Tuning a nanobody against an Ensifer repeat protein

The target is a tetratricopeptide repeat protein from Ensifer, or possibly one domain of it. Its sequence: MRQVLEKLLQDGKDDALLRFTLGSICLQEADFDTALAHVERAIAFDPDYSAAWKLRGAILLKLGRHQEAIQVWREGRTVAERKGDLQAAKEIGVFLKRLERQCLAANGNE

The site is largely helical, mixing nonpolar side chains such as Leu27, Leu61 and Phe95 with charged ones such as Glu29, Lys62 and Arg98.

The binder is a nanobody, numbered sequentially along its chain. Its starting sequence: QVQLVESGGGLVQVGGSLRLSCVVSGSVDDDAEMGWYRQAPGKRREMVADILLVEFPSYAGSVKGRFTISRDNAKKTSYLQMNNVKPEDTGVYYCRLDDYRDYWGQGTQVTVSS

In silico complex, binder last:
Amino acid sequence: MRQVLEKLLQDGKDDALLRFTLGSICLQEADFDTALAHVERAIAFDPDYSAAWKLRGAILLKLGRHQEAIQVWREGRTVAERKGDLQAAKEIGVFLKRLERQCLAANGNE
Amino acid sequence: QVQLVESGGGLVQVGGSLRLSCVVSGSVDDDAEMGWYRQAPGKRREMVADILLVEFPSYAGSVKGRFTISRDNAKKTSYLQMNNVKPEDTGVYYCRLDDYRDYWGQGTQVTVSS
């Protein structure tokens, strides 16, 4: 499946949906750096693509880049809320709250 | 207190299939990440598969296309479907739960033989 989609990309069929789909597949294959590159392109094509914002934060979390995941998910929640994608907003909100608490505990409340 | 109990391990022939289960007891968030790790004799424990929010599974390259992770939040259970197993898949398989803290099961032995 991935090879078919990469051929479409080579043939110039570049758009938000193709990039999001490739990002999801690369994440599934634990190819996190490639997944991040694809999902960033998906958002560049369509900044209102709430699923792509959720995916981008998930990839950053897998990479251990927690502060970046927080920033991405804060913006992604705003996008999802504005678009009316309440399920995506709820899911992003739960992940964001959990990750923020984790980071505060690691830094202490000094 | 959270406990993870793996089951489904055992002896399986090369090319065969096996399904591992991990049941979580205790109070955990439904959005916790669940995963499976394994440790072969003489090797470090390695990631096999994990799944975030039932939506974002990831797999080690060595098991891609052969293993499938899933979860059933109503049953608080994670599954690892192992297909077309190889001798290299022999080891102790551990369930992991990431819910603000890491929780690990005791492990279940999988042995692949001819």
């Amino acid at each position: 499946m991935r090879q078919v989609l990469e051929k479409l990309l080579q043939d110039g069929k570049d758009d938000a949906l193709l990039r999001f789909t490739l990002g999801s597949i690369c994440l599934q294959e634990a190819d996190f750096d490639t997944a991040l590159a694809h999902v960033e392109r998906a958002i560049a094509f369509d900044p209102d693509y709430s699923a792509a914002w959720k995916l981008r934060g998930a990839i950053l979390l897998k990479l251990g880049r927690h502060q970046e995941a927080i920033q991405v998910w804060r913006e992604g929640r705003t996008v999802a809320e504005r678009k009316g994608d309440l399920q995506a907003a709820k899911e992003i909100g739960v992940f964001l709250k959990r990750l923020e608490r984790q980071c505060l505990a690691a830094n202490g409340n000094e | 207190q959270v406990q993870l109990v793996e089951s489904g391990g055992g002896l399986v022939q090369v090319g065969g299939s096996l399904r591992l289960s991990c049941v979580v007891s205790g109070s955990v968030d439904d959005d916790a990440e669940m995963g499976w790790y394994r440790q072969a004799p003489g090797k470090r424990r390695e990631m096999v598969a994990d799944i975030l929010l039932v939506e974002f599974p990831s797999y080690a390259g060595s098991v891609k296309g052969r293993f499938t992770i899933s979860r059933d939040n109503a049953k608080k259970t994670s599954y690892l479907q192992m297909n077309n197993v190889k001798p290299e898949d022999t080891g102790v398989y551990y369930c992991r739960l990431d819910d603000y803290r890491d929780y690990w099961g005791q492990g279940t032995q999988v042995t692949v033989s001819s």

Every structure and binding verdict here comes from computation, with nothing measured. Each mutant is built on the current lead, the best design so far, and compared with it.

1. Glu33→Asp shortens an acidic side chain in CDR1. The starting design has no reliable pose, so the glutamate's partners are unknown. Would you tag the prediction better, worse or a tie? Result: far better. Asp33 forms a salt bridge with the target's Arg98, and the shorter chain probably places its charge more suitably. This mutant becomes the current lead.

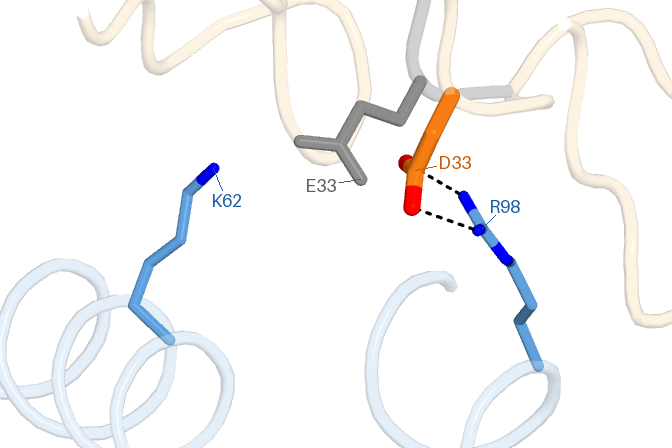
Glu33→Asp near the target's Lys62 and Arg98, with the old side chain gray, the new one orange and target residues blue. In every panel, a dashed line is a polar contact in that particular model; only those that persist from model to model count as bonds in the text.

2. Leu53→Tyr and Phe56→Tyr are both in CDR2. Leu53 rests against the target's Leu61, Trp73, Phe95 and Arg98, and Phe56 against its Leu27, Lys54, Leu55, Ala58 and Phe95. Is any binding benefit predicted? Result: no benefit, no harm, so the lead stands. The tyrosines lose the target's Leu61 and Lys54 respectively, but Tyr53 hydrogen-bonds to its Phe95 backbone, and Tyr56's backbone and Ser58 bond to its Lys62. Gains and losses may cancel.

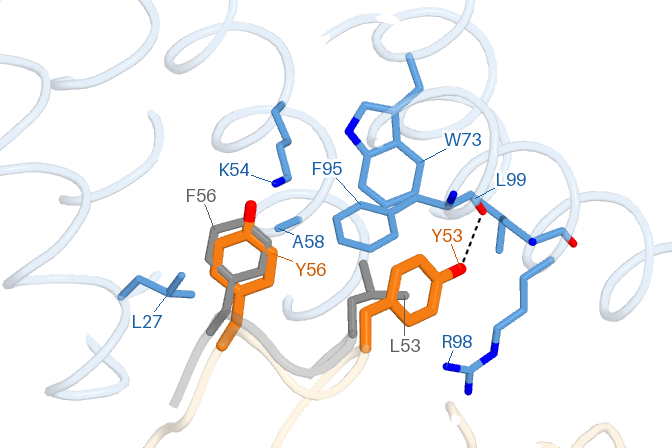
Leu53→Tyr and Phe56→Tyr among target residues including Leu27, Trp73, Phe95 and Arg98.

3. Leu52→Trp enlarges a CDR2 residue that lies against the target's Ala58, Leu61 and Lys62. In which direction does it push predicted binding? Result: steeply downward, and the swap is dropped. No dependable pose emerges, perhaps because the loop as it stands cannot accommodate the large ring.

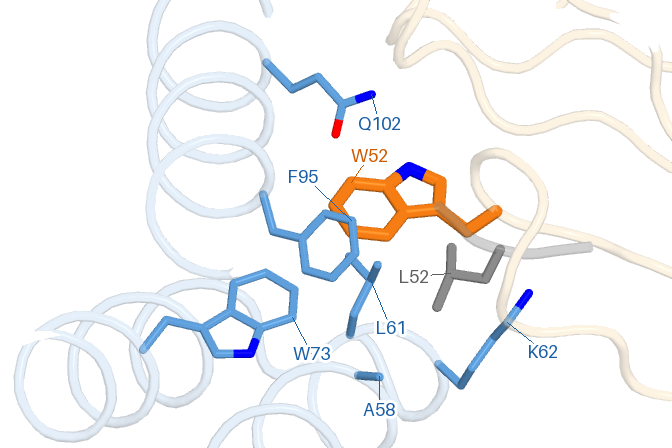
Leu52→Trp near the target's Ala58, Leu61 and Lys62.

4. Phe56→Val shrinks the ring that spans the target's Leu27 and Phe95, while Ser58→Leu replaces a CDR2 serine hydrogen-bonded to that Leu27's backbone. Does the pair favour predicted binding or disfavour it? Result: it strongly disfavours it and is discarded. The model cannot place this mutant confidently. Lost ring packing, the lost hydroxyl or both could be responsible.

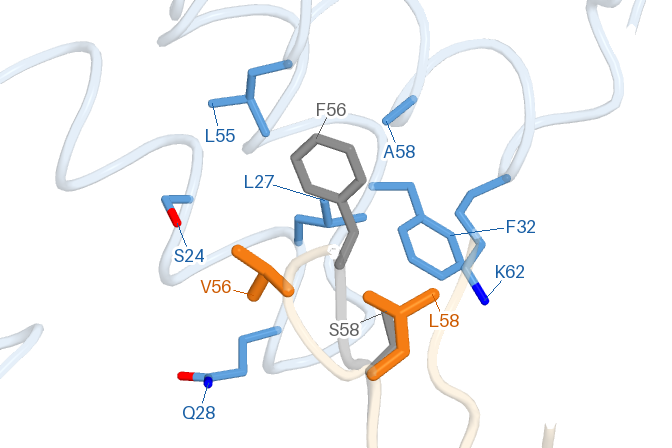
Phe56→Val and Ser58→Leu laid onto the earlier design's pose, near the target's Leu27, Phe32, Leu55 and Ala58.

5. Ser58→Ile replaces that same serine, and Tyr100→Phe takes the hydroxyl off a CDR3 ring touching the target's Arg101 and Gln102. Is the prediction better, worse or a tie? Result: worse, so neither is kept. Ile58 meets the target's Leu27, Ala30, Phe32 and Lys62, and Phe100 adds contact with its Arg98. The extra packing may not repay the serine's hydrogen bond, though the two swaps cannot be separated here.

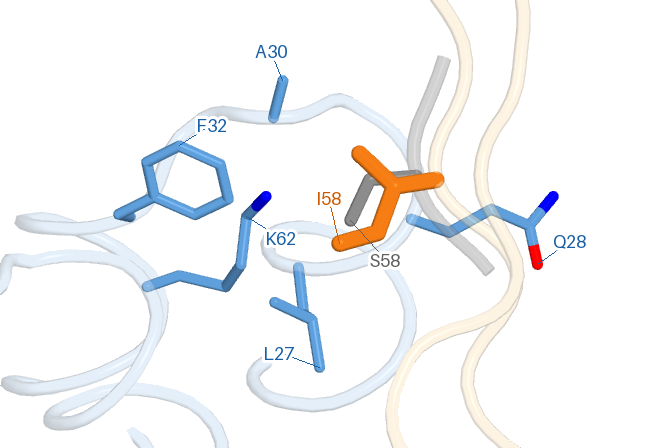
Ser58→Ile beside the target's Leu27, Ala30, Phe32 and Lys62.

6. Ser58→Val alone changes the residue bonded to the target's Leu27 backbone. Does the model find any benefit? Result: none; it is a liability and is set aside. Val58 touches the target's Leu27, Ala30 and Phe32 but has no hydroxyl to offer, and the binder's Leu52 slips off the target's Ala58 and Leu61. A small polar side chain seems to suit this spot.

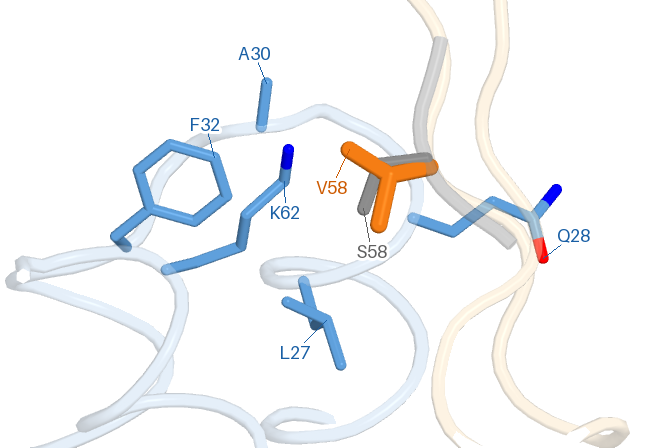
Ser58→Val beside the target's Leu27, Ala30 and Phe32.

7. Asp50→Gln neutralizes a CDR2 residue salt-bridged to the target's Lys62, and Asp99→Thr alters a CDR3 residue that only grazes its Gln102. Which way does predicted binding move? Result: far downward, leaving the lead unchanged. There is no trustworthy pose. The missing salt bridge is the likelier cause, but either swap could contribute.

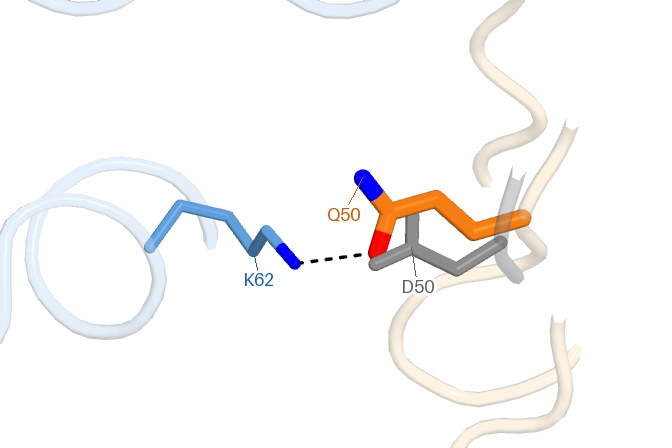
Asp50→Gln near the target's Lys62.

8. Asp50→Trp puts a large aromatic ring in place of the acid paired with the target's Lys62. Does the prediction favour it or disfavour it? Result: it heavily disfavours it, and Asp50 stays. Again no pose is reliable. Glutamine and tryptophan both lack the negative charge, suggesting that the lysine needs an acidic partner, although bulk may also matter here.

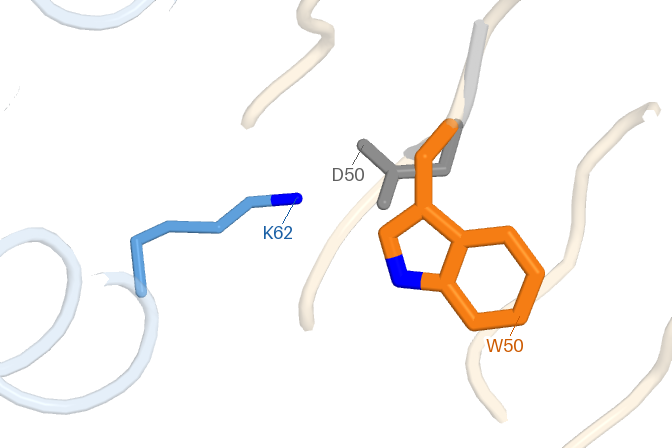
Asp50→Trp laid onto the earlier design's pose, near the target's Lys62.

9. Asp31→Trp changes a CDR1 residue whose backbone hydrogen-bonds to the target's Arg98, and Ser58→Leu replaces the serine bonded to its Leu27. Better, worse or a tie in the model? Result: far worse, and both are dropped. The binder shifts, with Trp31 on the target's Glu91 and Val94 and Leu58 on its Ala30, Phe32 and Lys62. Both hydrogen bonds and Asp50's salt bridge disappear, which probably outweighs the new packing.

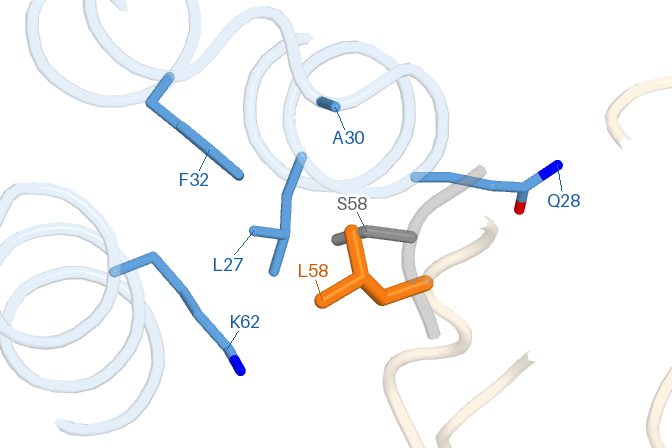
Ser58→Leu near the target's Leu27, Ala30, Phe32 and Lys62.

10. Met34→Val shortens a CDR1 residue with no steady target contact. Is any benefit expected? Result: yes, a predicted benefit, making this the current lead. Val34 has no steady contact either, so any effect is presumably indirect. The binder's Glu55 no longer sits close to the target's like-charged Glu91, which may help.

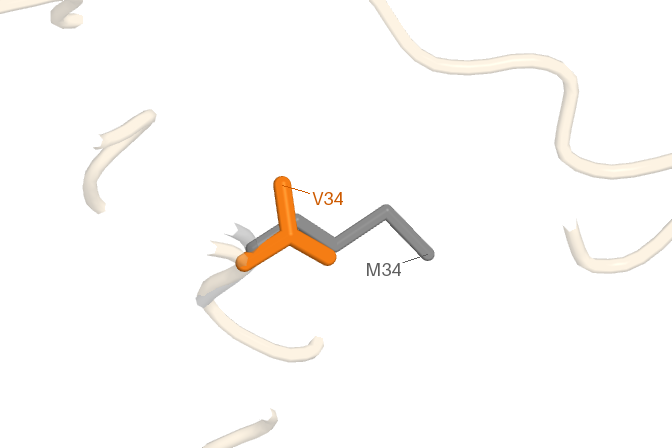
Met34→Val, with no target residue close enough to draw.

11. Leu52→Trp is now made with Val34 present, the leucine still lying against the target's Ala58, Leu61 and Lys62. In which direction does predicted binding go? Result: sharply downward, so the lead holds. The mutant lacks a credible pose, and Val34 apparently does nothing to make room for the ring.

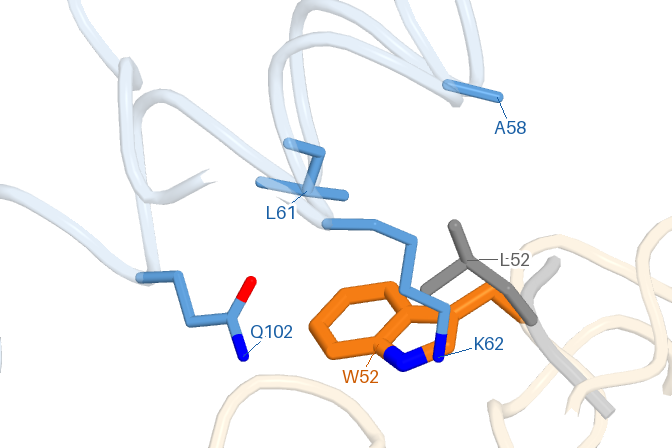
Leu52→Trp near the target's Ala58, Leu61, Lys62 and Gln102.

12. Leu52→Trp comes with Pro57→Ile in the same loop. The leucine touches the target's Ala58, Leu61 and Lys62, while the proline just brushes its Leu27 and Gln28. Does this favour predicted binding or disfavour it? Result: it favours it, and both swaps enter the current lead. Trp52 lies across the target's Leu27, Phe32, Ala58 and Lys62, and Leu53 gains its Ala58, although Glu55 again nears its Glu91. Ile57 makes as little contact as proline did. Since tryptophan fails without it, removing the rigid proline may let the loop seat the ring.

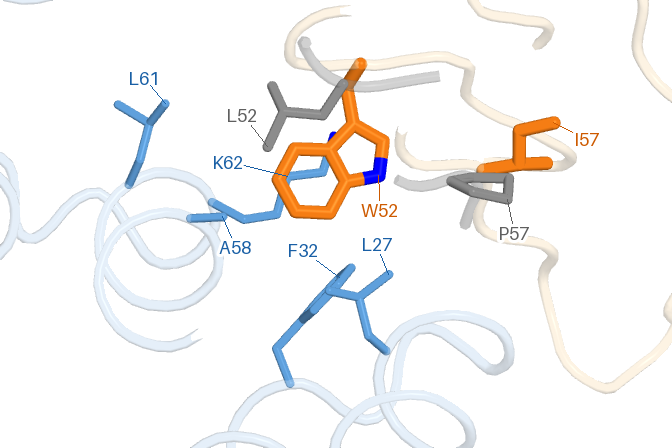
Leu52→Trp and Pro57→Ile near the target's Leu27, Phe32, Ala58, Leu61 and Lys62.

13. Trp52→Leu removes the ring lying on the target's Leu27 and Phe32, and Leu53→Arg puts a charge where leucine meets its Ala58, Leu61, Trp73 and Phe95. How would you tag the prediction? Result: a tie, so the lead stays. Leu52 touches the target's Leu61 and Lys62, and Arg53 lies along its Phe95 and like-charged Arg98. New bonds may compensate: Asp31 forms a salt bridge with that Arg98, and Phe56's backbone bonds to the target's Lys62.

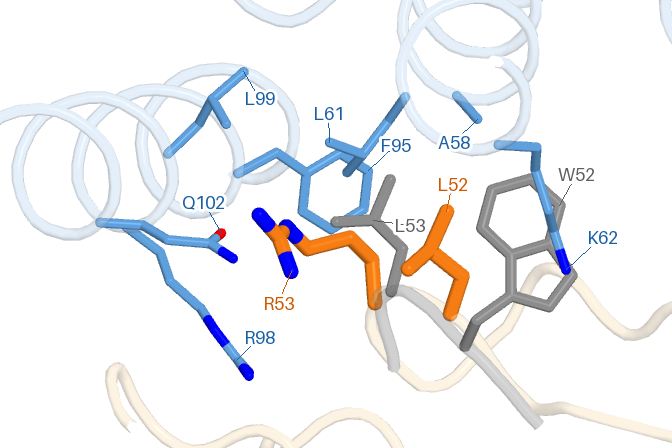
Trp52→Leu and Leu53→Arg near the target's Leu61, Lys62, Phe95 and Arg98.

14. Asp31→Trp is paired with Tyr59→Asn in CDR2. Both old residues hydrogen-bond through their backbones, Asp31 to the target's Arg98 and Tyr59 to the backbone of its Gln28. Any predicted benefit? Result: none; the pair is a serious liability and is dropped. Both bonds survive, and Trp31 even packs against the arginine, so the contacts do not explain the loss.

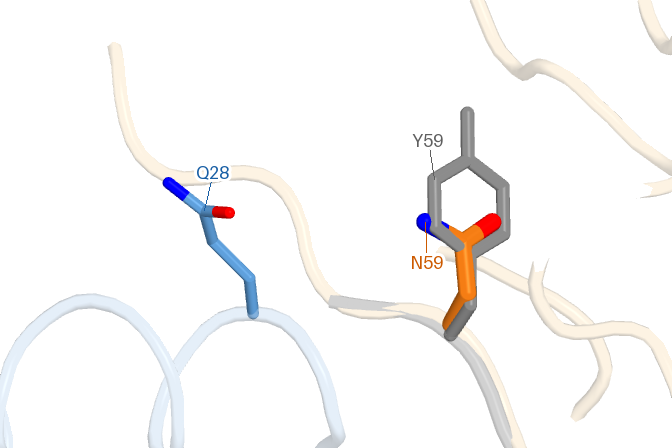
Tyr59→Asn beside the target's Gln28.

15. Leu53→Ile reshapes the side chain nestled against the target's Ala58, Leu61, Trp73 and Phe95. Which way does it push predicted binding? Result: a long way down, and leucine stays. Ile53 and Trp52 both lose the target's Ala58, while the backbone of the binder's Asp98 gains a bond to the target's Arg98. These modest changes hardly explain the fall. Isoleucine's branch next to the backbone, which leucine, tyrosine and arginine all lack, may strain the loop.

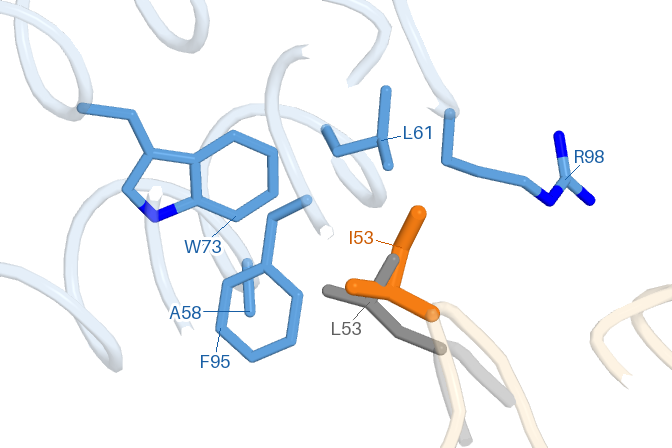
Leu53→Ile among the target's Ala58, Leu61, Trp73, Phe95 and Arg98.

16. Asp33→Thr neutralizes the residue salt-bridged to the target's Arg98. Does the model favour it or disfavour it? Result: it strongly disfavours it, and Asp33 is retained. Thr33 finds no steady partner, the pose moves, and Trp52 leaves the target's Leu27 and Phe32. Asp31 takes up a salt bridge with Arg98, apparently a poor substitute. Given glutamate's showing at position 33, both charge and length seem to matter.

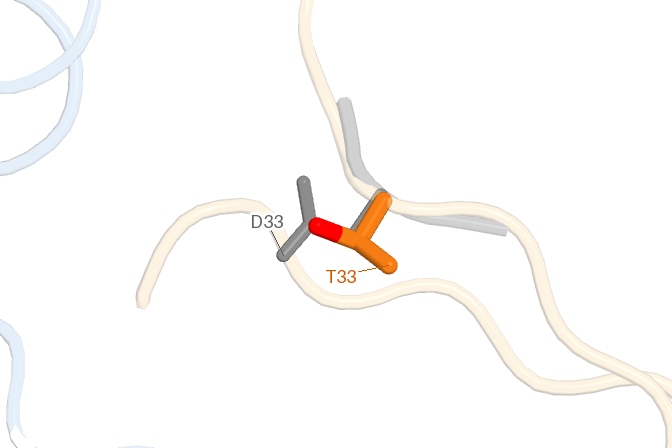
Asp33→Thr with the old binder laid onto the new pose and no target residue close enough to draw.

17. Phe56→Leu replaces the ring on the target's Leu27, Leu55, Ala58 and Phe95, and Asp98→Glu lengthens a CDR3 residue that scarcely reaches the target's Arg98. Is the predicted tag better, worse or tie? Result: far worse, so neither is carried forward. No convincing pose remains. With valine also faring badly at 56 and tyrosine tolerated, the ring looks important, though each was tested alongside another swap.

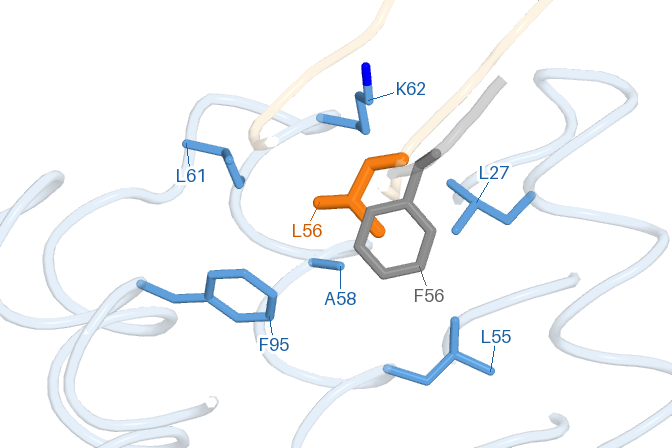
Phe56→Leu near the target's Leu27, Leu55, Ala58 and Phe95.

18. Tyr100→Leu replaces a ring that hydrogen-bonds to the target's Arg101 and rests on both it and Gln102. Is any binding benefit computed? Result: no benefit, no harm, and the lead is unchanged. Leu100 keeps only the Gln102 contact, suggesting that the tie to Arg101 contributes little.

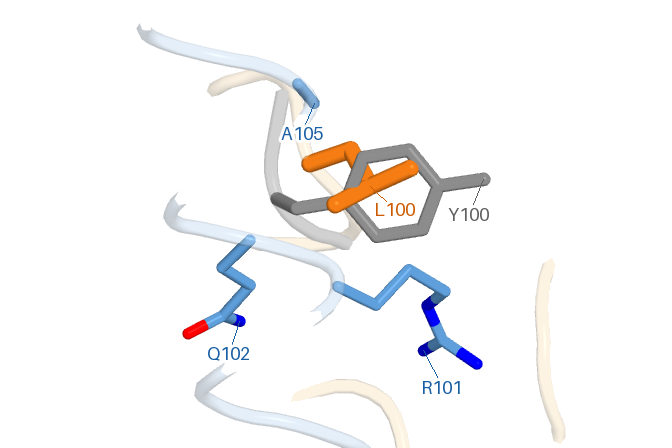
Tyr100→Leu near the target's Arg101, Gln102 and Ala105.

The best design overall is mutant 12, carrying Glu33→Asp, Met34→Val, Leu52→Trp and Pro57→Ile. It has a confidently modelled interface and is predicted to bind far better than the start. Its sequence: QVQLVESGGGLVQVGGSLRLSCVVSGSVDDDADVGWYRQAPGKRREMVADIWLVEFISYAGSVKGRFTISRDNAKKTSYLQMNNVKPEDTGVYYCRLDDYRDYWGQGTQVTVSS

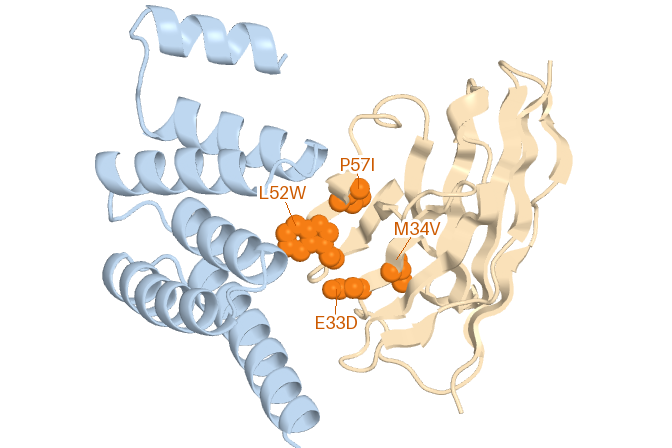
The whole final complex, with the target pale blue, the binder pale orange and side chains that differ from the start shown as orange spheres.

What does this target want? The predictions favour short acids at binder positions 33 and 50, facing the target's Arg98 and Lys62, and a small hydrogen-bonding serine at 58 for its Leu27 backbone. CDR2 supplies the nonpolar core: an aromatic ring at 56, leucine at 53 against the target's Leu61, Trp73 and Phe95, and tryptophan at 52 provided Ile57 accompanies it. Tyrosine or arginine at 53 only ties, each with a second swap. Valine at 34 seems to help indirectly, and position 100 accepts tyrosine or leucine.

Backbone hydrogen bonds from Asp31 and Tyr59 complete the modelled interface, along with salt bridges from Glu55 and framework Lys64 to the target's Lys54 and Glu29, which no swap tests.

The predictions argue against neutralizing 33 or 50, nonpolar side chains at 58, isoleucine at 53, and Trp52 while Pro57 remains. Less certainly, since they appear only in pairs, they also argue against tryptophan at 31, asparagine at 59 and losing the ring at 56.